Researcher: The target is a SUI1 domain-containing protein from Monilinia: MLPPIKMEQVENLKTVDPFADAGDVDLKSTNKIHIRSQQVSGPTKRDKEGNVKPRLVTTISGLPDRFDKKKILQFIKKKLACAGTIINDETWGEVIQLQGDLREEVQDFVSDRNGLELSRDLIVLH

The starting minibinder is: NMLSYLMNMPIYYALSDLLFDIMDFMKDNADELSPEQQRMLKKMVHEVDDMQDRVKEILEEQEAAMAAQ

Where does it sit?

Modeller: Two binder helices lie against a lysine-rich surface. The first meets target Lys45, Lys53, Arg55 and Gln99; the second meets target Lys77 and the stretch from Ala81 to Ile86. All structures and binding effects here are computed predictions, not laboratory measurements.

Researcher: Does D17V+D49W improve predicted binding?

Modeller: No, it is far worse, and no reliable pose emerges. In the starting design, binder Asp17 and Asp49 form salt bridges with target Arg55 and Lys77. Hydrophobic replacements cannot do that, and tryptophan may crowd the site, but either mutation could be responsible.

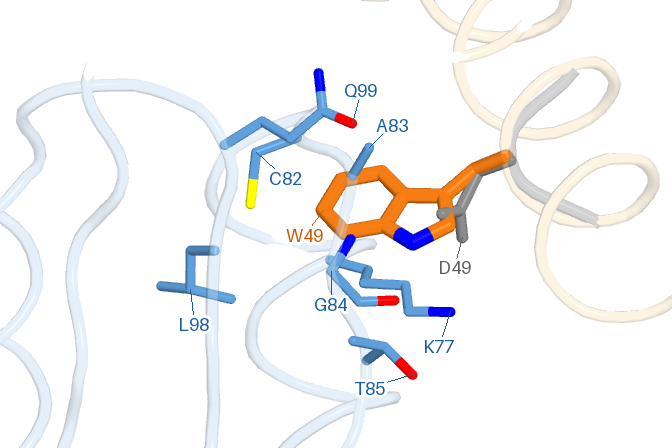
D49W, overlaid on the earlier pose near target Lys77 and Gly84, with the old side chain gray, the new one orange and target residues blue. In every panel, a dashed line is a polar contact in that particular model; only those that persist from model to model count as bonds in the text.

Researcher: Is F20Y predicted to be better, worse or the same?

Modeller: Far better, and it becomes the incumbent. The binder's ring stays against target Arg55 and Gln99, while a hydrogen bond to the backbone of target Leu56 replaces simple contact there. The added hydroxyl probably anchors the ring. The pose also shifts, bringing binder Tyr13 against target Glu8.

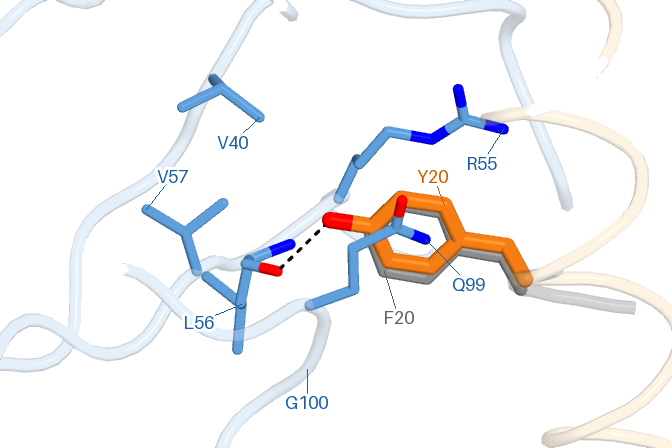
F20Y beside target Arg55, Leu56 and Gln99.

Researcher: Quick check on Y20F+K56H: gain, loss or wash?

Modeller: A large predicted loss, with no dependable pose. The binder gives up that hydroxyl, and its shorter His56 may not reach target Thr85 and the Ile86 backbone, both hydrogen-bond partners of the lysine.

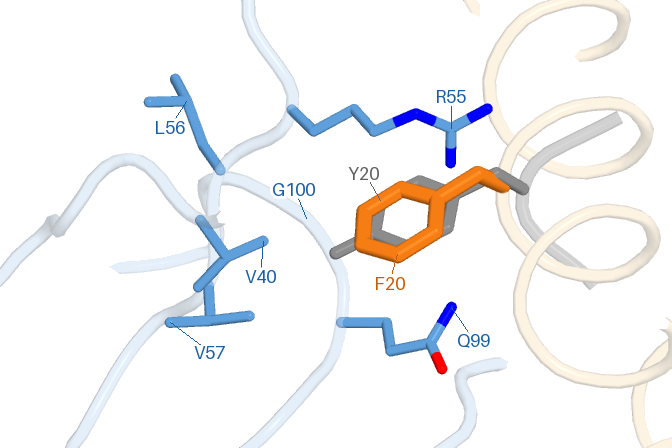
Y20F near target Arg55, Leu56 and Gln99.

Researcher: Does M23R+H46L help?

Modeller: Yes, predicted binding improves, giving a new incumbent. Binder Arg23 keeps methionine's contact with target Cys82 and adds hydrogen bonds to the backbone of Leu80 and Ala81; arginine suits backbone carbonyls. Binder Leu46 rests against target Lys77 and Lys78, where histidine has no lasting contact. The pose shifts and binder Tyr13 leaves target Glu8. The credit cannot be divided.

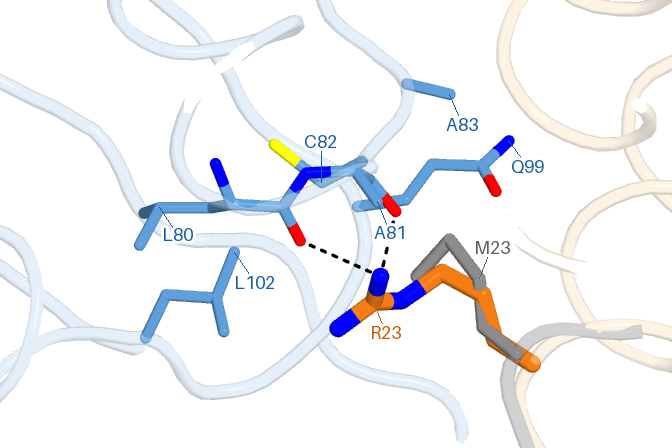
M23R beside target Leu80, Ala81 and Cys82.

Researcher: How does Q52M compare with the incumbent?

Modeller: It is predicted to be worse. Binder residue 52 only grazes target Gln99 either way, so the cost may be indirect. Binder Leu46 loses target Lys77 and binder Asp49 loses its bond to the target's Gly84 backbone, although binder Asp17 gains a salt bridge to target Lys45.

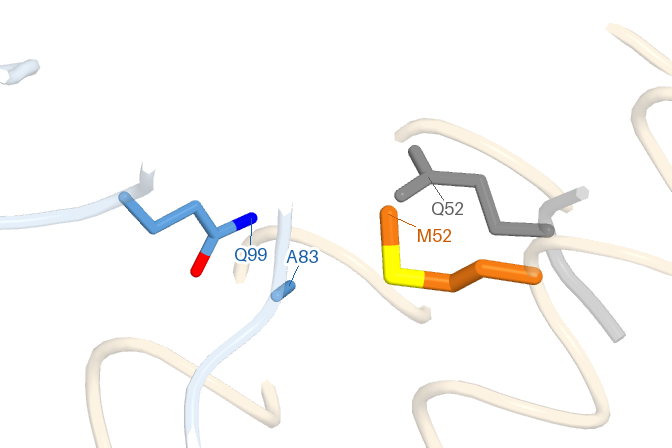
Q52M near target Ala83 and Gln99.

Researcher: D49S: gain, loss or wash?

Modeller: A predicted wash, so it is not kept. Binder Ser49 hydrogen-bonds to target Lys77 and still touches Ala83, but lacks aspartate's salt bridge and its bond to the Gly84 backbone. A small polar group apparently suffices.

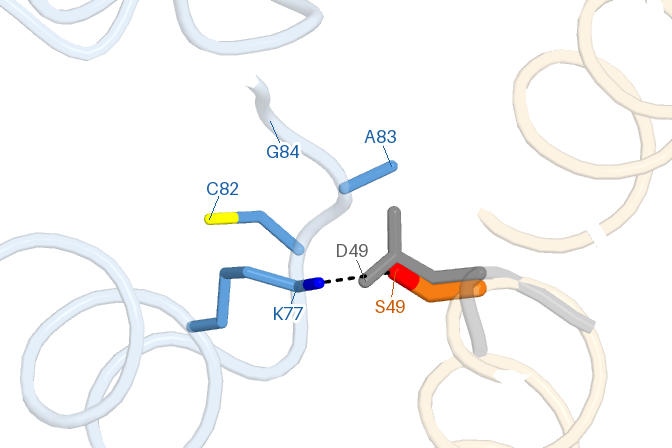
D49S beside target Lys77, Ala83 and Gly84.

Researcher: Does D17W+K42M improve binding?

Modeller: No, the prediction is far worse and the placement uncertain. Bulky tryptophan replaces the binder's salt-bridge partner for target Arg55, and binder Lys42, which lies against target Ala81, loses its charge. Both variants with a hydrophobic residue 17 fare badly, though neither isolates it.

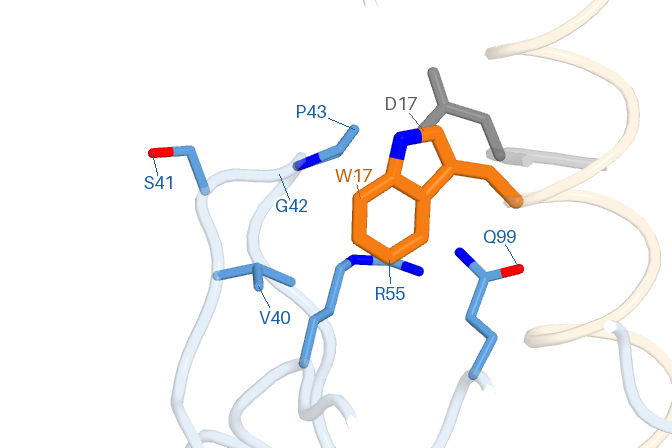
D17W near target Pro43 and Arg55.

Researcher: Is Y20R+Q52D better, worse or the same?

Modeller: Far worse in the prediction, without a trustworthy pose. Binder Gln52 has little contact to lose, so suspicion falls on replacing Tyr20: that removes the ring and its backbone bond, and puts positive charge beside target Arg55. Binder Asp52 may also contribute.

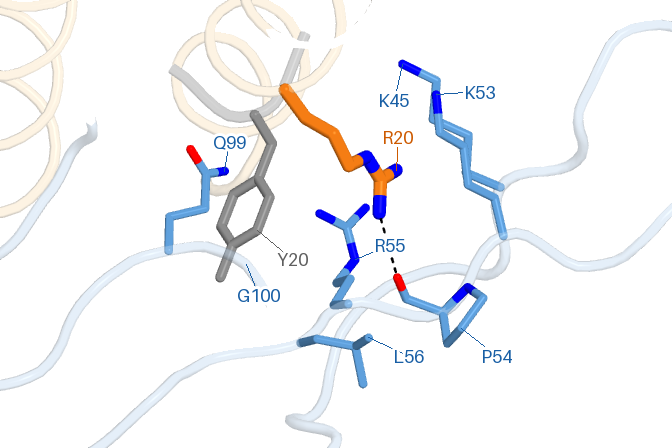
Y20R near target Arg55, Leu56 and Gln99.

Researcher: Gain, loss or wash for L19V+D28E?

Modeller: A predicted wash; the incumbent stays. Binder Val19 touches target Ala83 as leucine does. Binder Glu28 keeps a backbone hydrogen bond with target Lys48 and adds a salt bridge to Lys53, while binder Ser16 and Gln52 gain bonds to target Gln99. Extra contacts need not bring an advantage.

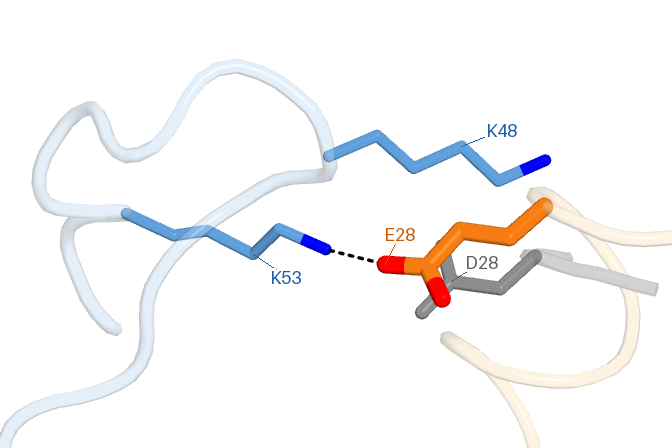
D28E with target Lys48 and Lys53.

Researcher: Does L19Q+L46I help?

Modeller: No, it is predicted to be far worse, with no credible pose. Binder residue 19 turns polar beside target Ala83's methyl group. Beta-branched isoleucine at binder position 46 may fit target Lys77 and Lys78 less well than leucine. Either could matter.

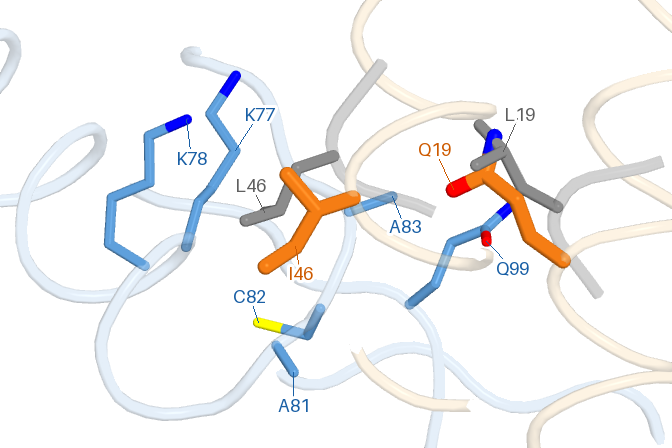
L46I and L19Q near target Lys77, Lys78 and Ala83.

Researcher: How does P10R+D49S compare with the incumbent?

Modeller: Better in the prediction, and both mutations carry forward. Binder Ser49 again trades the salt bridge with target Lys77 for a hydrogen bond. Since that alone is neutral, P10R seems to matter, yet neither residue at binder position 10 makes steady contact, and binder Leu46 loses target Lys77 and Lys78. The contacts do not explain the gain; removing proline may steady the first helix.

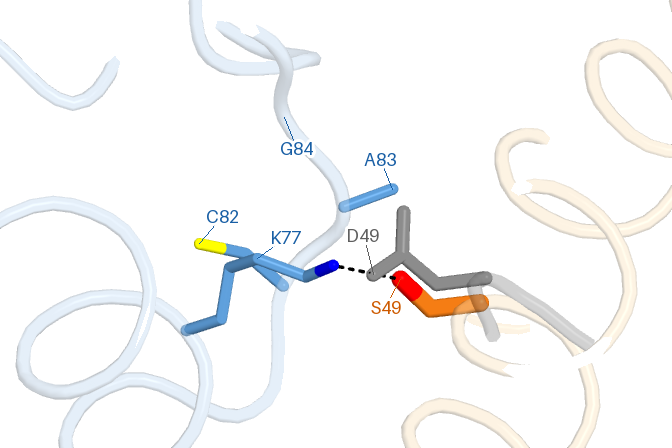
D49S near target Lys77 and Ala83.

Researcher: Quick check on Y12L: gain, loss or wash?

Modeller: A predicted loss. Binder Tyr12 lies against target Met7, and leucine does not hold that contact, perhaps lacking the ring's reach. The pose shifts: binder Ser16 bonds to target Gln99 through its backbone instead, and binder Lys56 loses target Thr85.

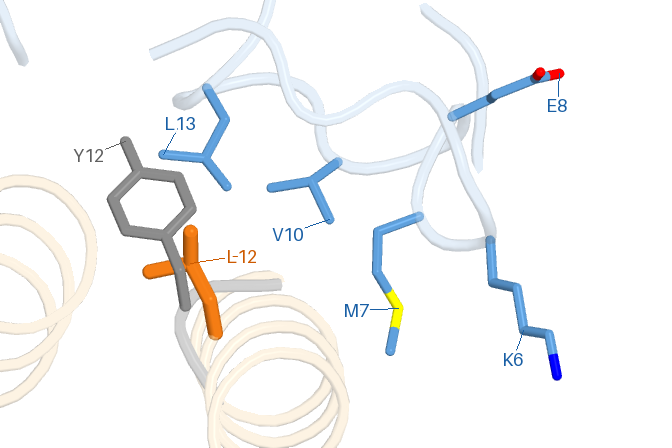
Y12L near target Lys6, Met7 and Glu8.

Researcher: Does R23Y+V45A improve binding?

Modeller: No, predicted binding worsens. Binder Tyr23 covers target Ala81 through Ala83 but lacks arginine's backbone hydrogen bonds, and binder Ala45 loses valine's contact with target Cys82. In the shifted pose, new bonds to target Gln74 and the Lys78 backbone apparently do not compensate.

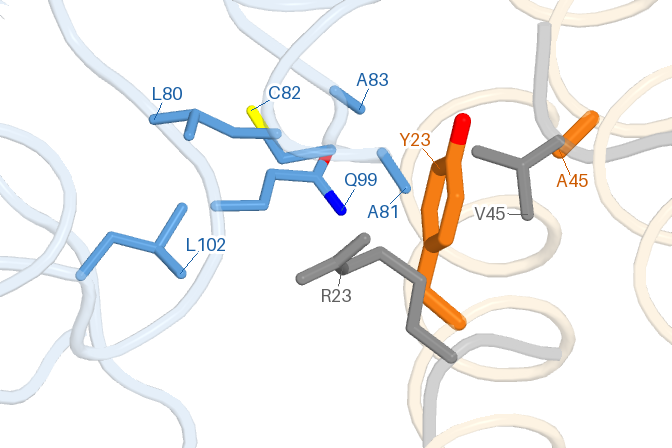
R23Y and V45A around target Leu80, Ala81 and Cys82.

Researcher: Is D17N+Q52M better, worse or the same?

Modeller: Worse, as modelled. Binder Asn17 touches target Pro43 and swaps the Arg55 salt bridge for a hydrogen bond, while binder Met52 settles against target Ala83. Binder Asp28 loses target Lys53, and binder Val45 loses target Cys82. Q52M is the likelier cause, given its earlier loss alone.

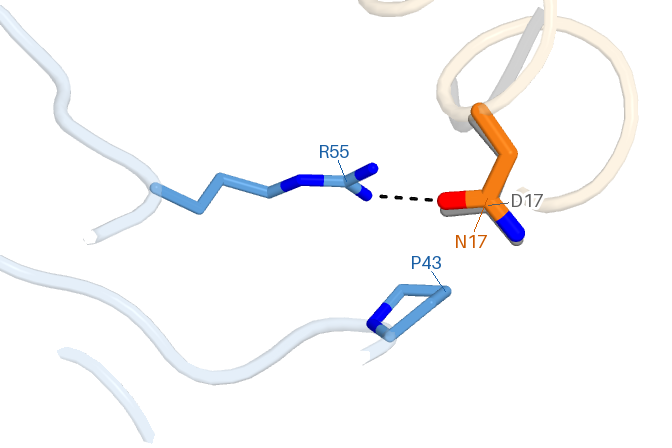
D17N with target Pro43 and Arg55.

Researcher: L19G+D24E: gain, loss or wash?

Modeller: A predicted loss, despite added contacts from binder Ser16 and Arg23. Binder Glu24 preserves the salt bridge to target Lys53, but binder Gly19 gives up target Ala83. Glycine also tends to destabilize helices, making it the more plausible cause.

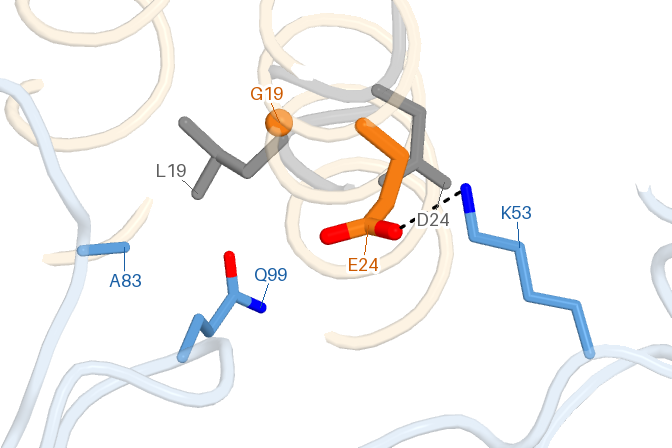
D24E and L19G near target Lys53, Ala83 and Gln99.

Researcher: Does D17N+E36K help?

Modeller: No, the prediction is roughly neutral, so neither is kept. Binder residue 36 has no steady target contact either way. Binder Asn17 again touches target Pro43 and hydrogen-bonds to Arg55, suggesting that a polar partner can stand in for aspartate's charge.

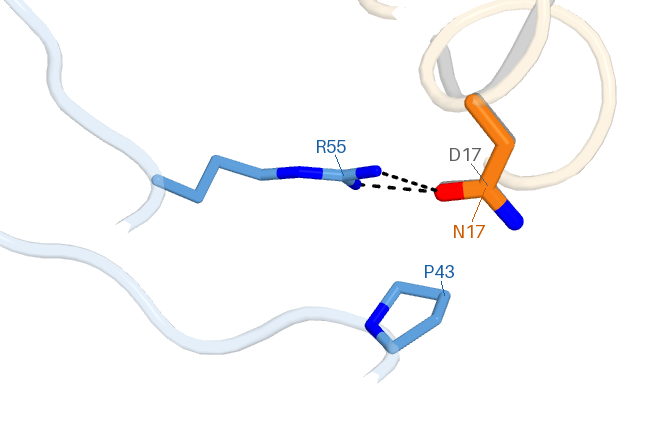
D17N beside target Pro43 and Arg55.

Researcher: How does L19A+K42R compare with the incumbent?

Modeller: About the same in the prediction, so the incumbent stays. Binder Ala19 only brushes target Ala83 and Gln99. Binder Arg42 keeps target Ala81 and adds a bond to the Lys79 backbone, and the backbone of binder Ser16 and Tyr20 bonds to target Gln99. These gains may offset the smaller side chain, or alanine may simply suffice.

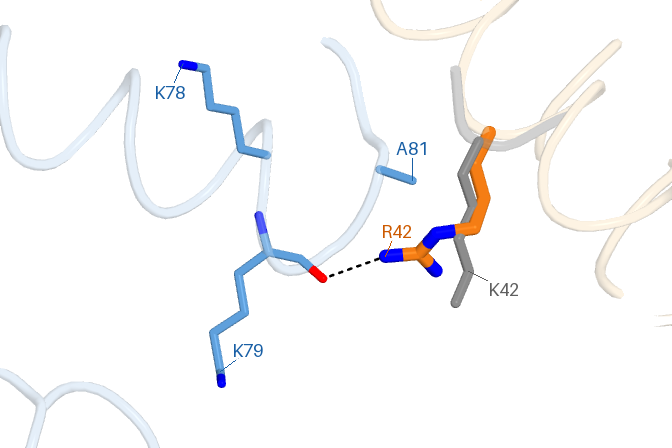
K42R near target Lys79 and Ala81.

Researcher: Which design is best overall?

Modeller: The one carrying P10R+F20Y+M23R+H46L+D49S, predicted to be far better than the start, with a confident interface: NMLSYLMNMRIYYALSDLLYDIRDFMKDNADELSPEQQRMLKKMVLEVSDMQDRVKEILEEQEAAMAAQ

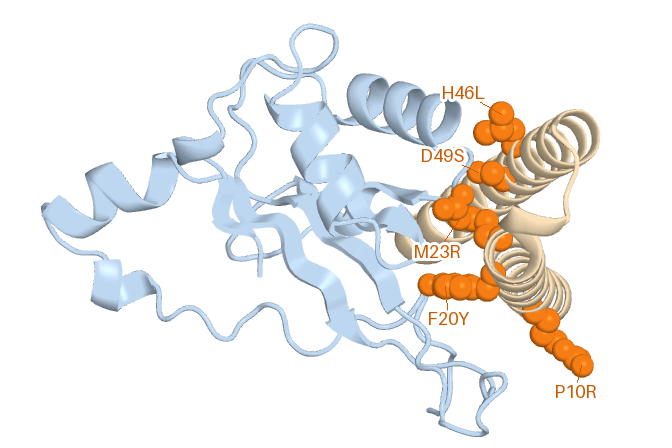
The final complex, with the target pale blue, the binder pale orange and side chains that differ from the start as orange spheres.

Researcher: What does this target want from a binder?

Modeller: The predictions favor aromatic anchors and hydrogen bonds to the target's backbone. The clearest case is binder Tyr20, lying against target Arg55 and Gln99 and bonding to Leu56; binder Tyr12 also supplies a ring for target Met7. The favored design places its Arg23 at the backbone of target Leu80 and Ala81, its Val45 against target Cys82, and its Lys56 at target Thr85 and Ile86.

Binder Asp21, Asp24, Asp28, Asp53 and Glu63 complement the target's lysines, while binder positions 17 and 49 appear to accept small polar residues, charged or not. Binder position 19 tolerates leucine, valine or alanine. Arg10 and Leu46 belong to improved variants but make no steady final contact.

The predictions argue against replacing binder Tyr20 or Tyr12, and against methionine at 52. Less certainly, because the mutations come in pairs, they disfavor hydrophobic residues at 17, tryptophan at 49, and glycine or glutamine at 19.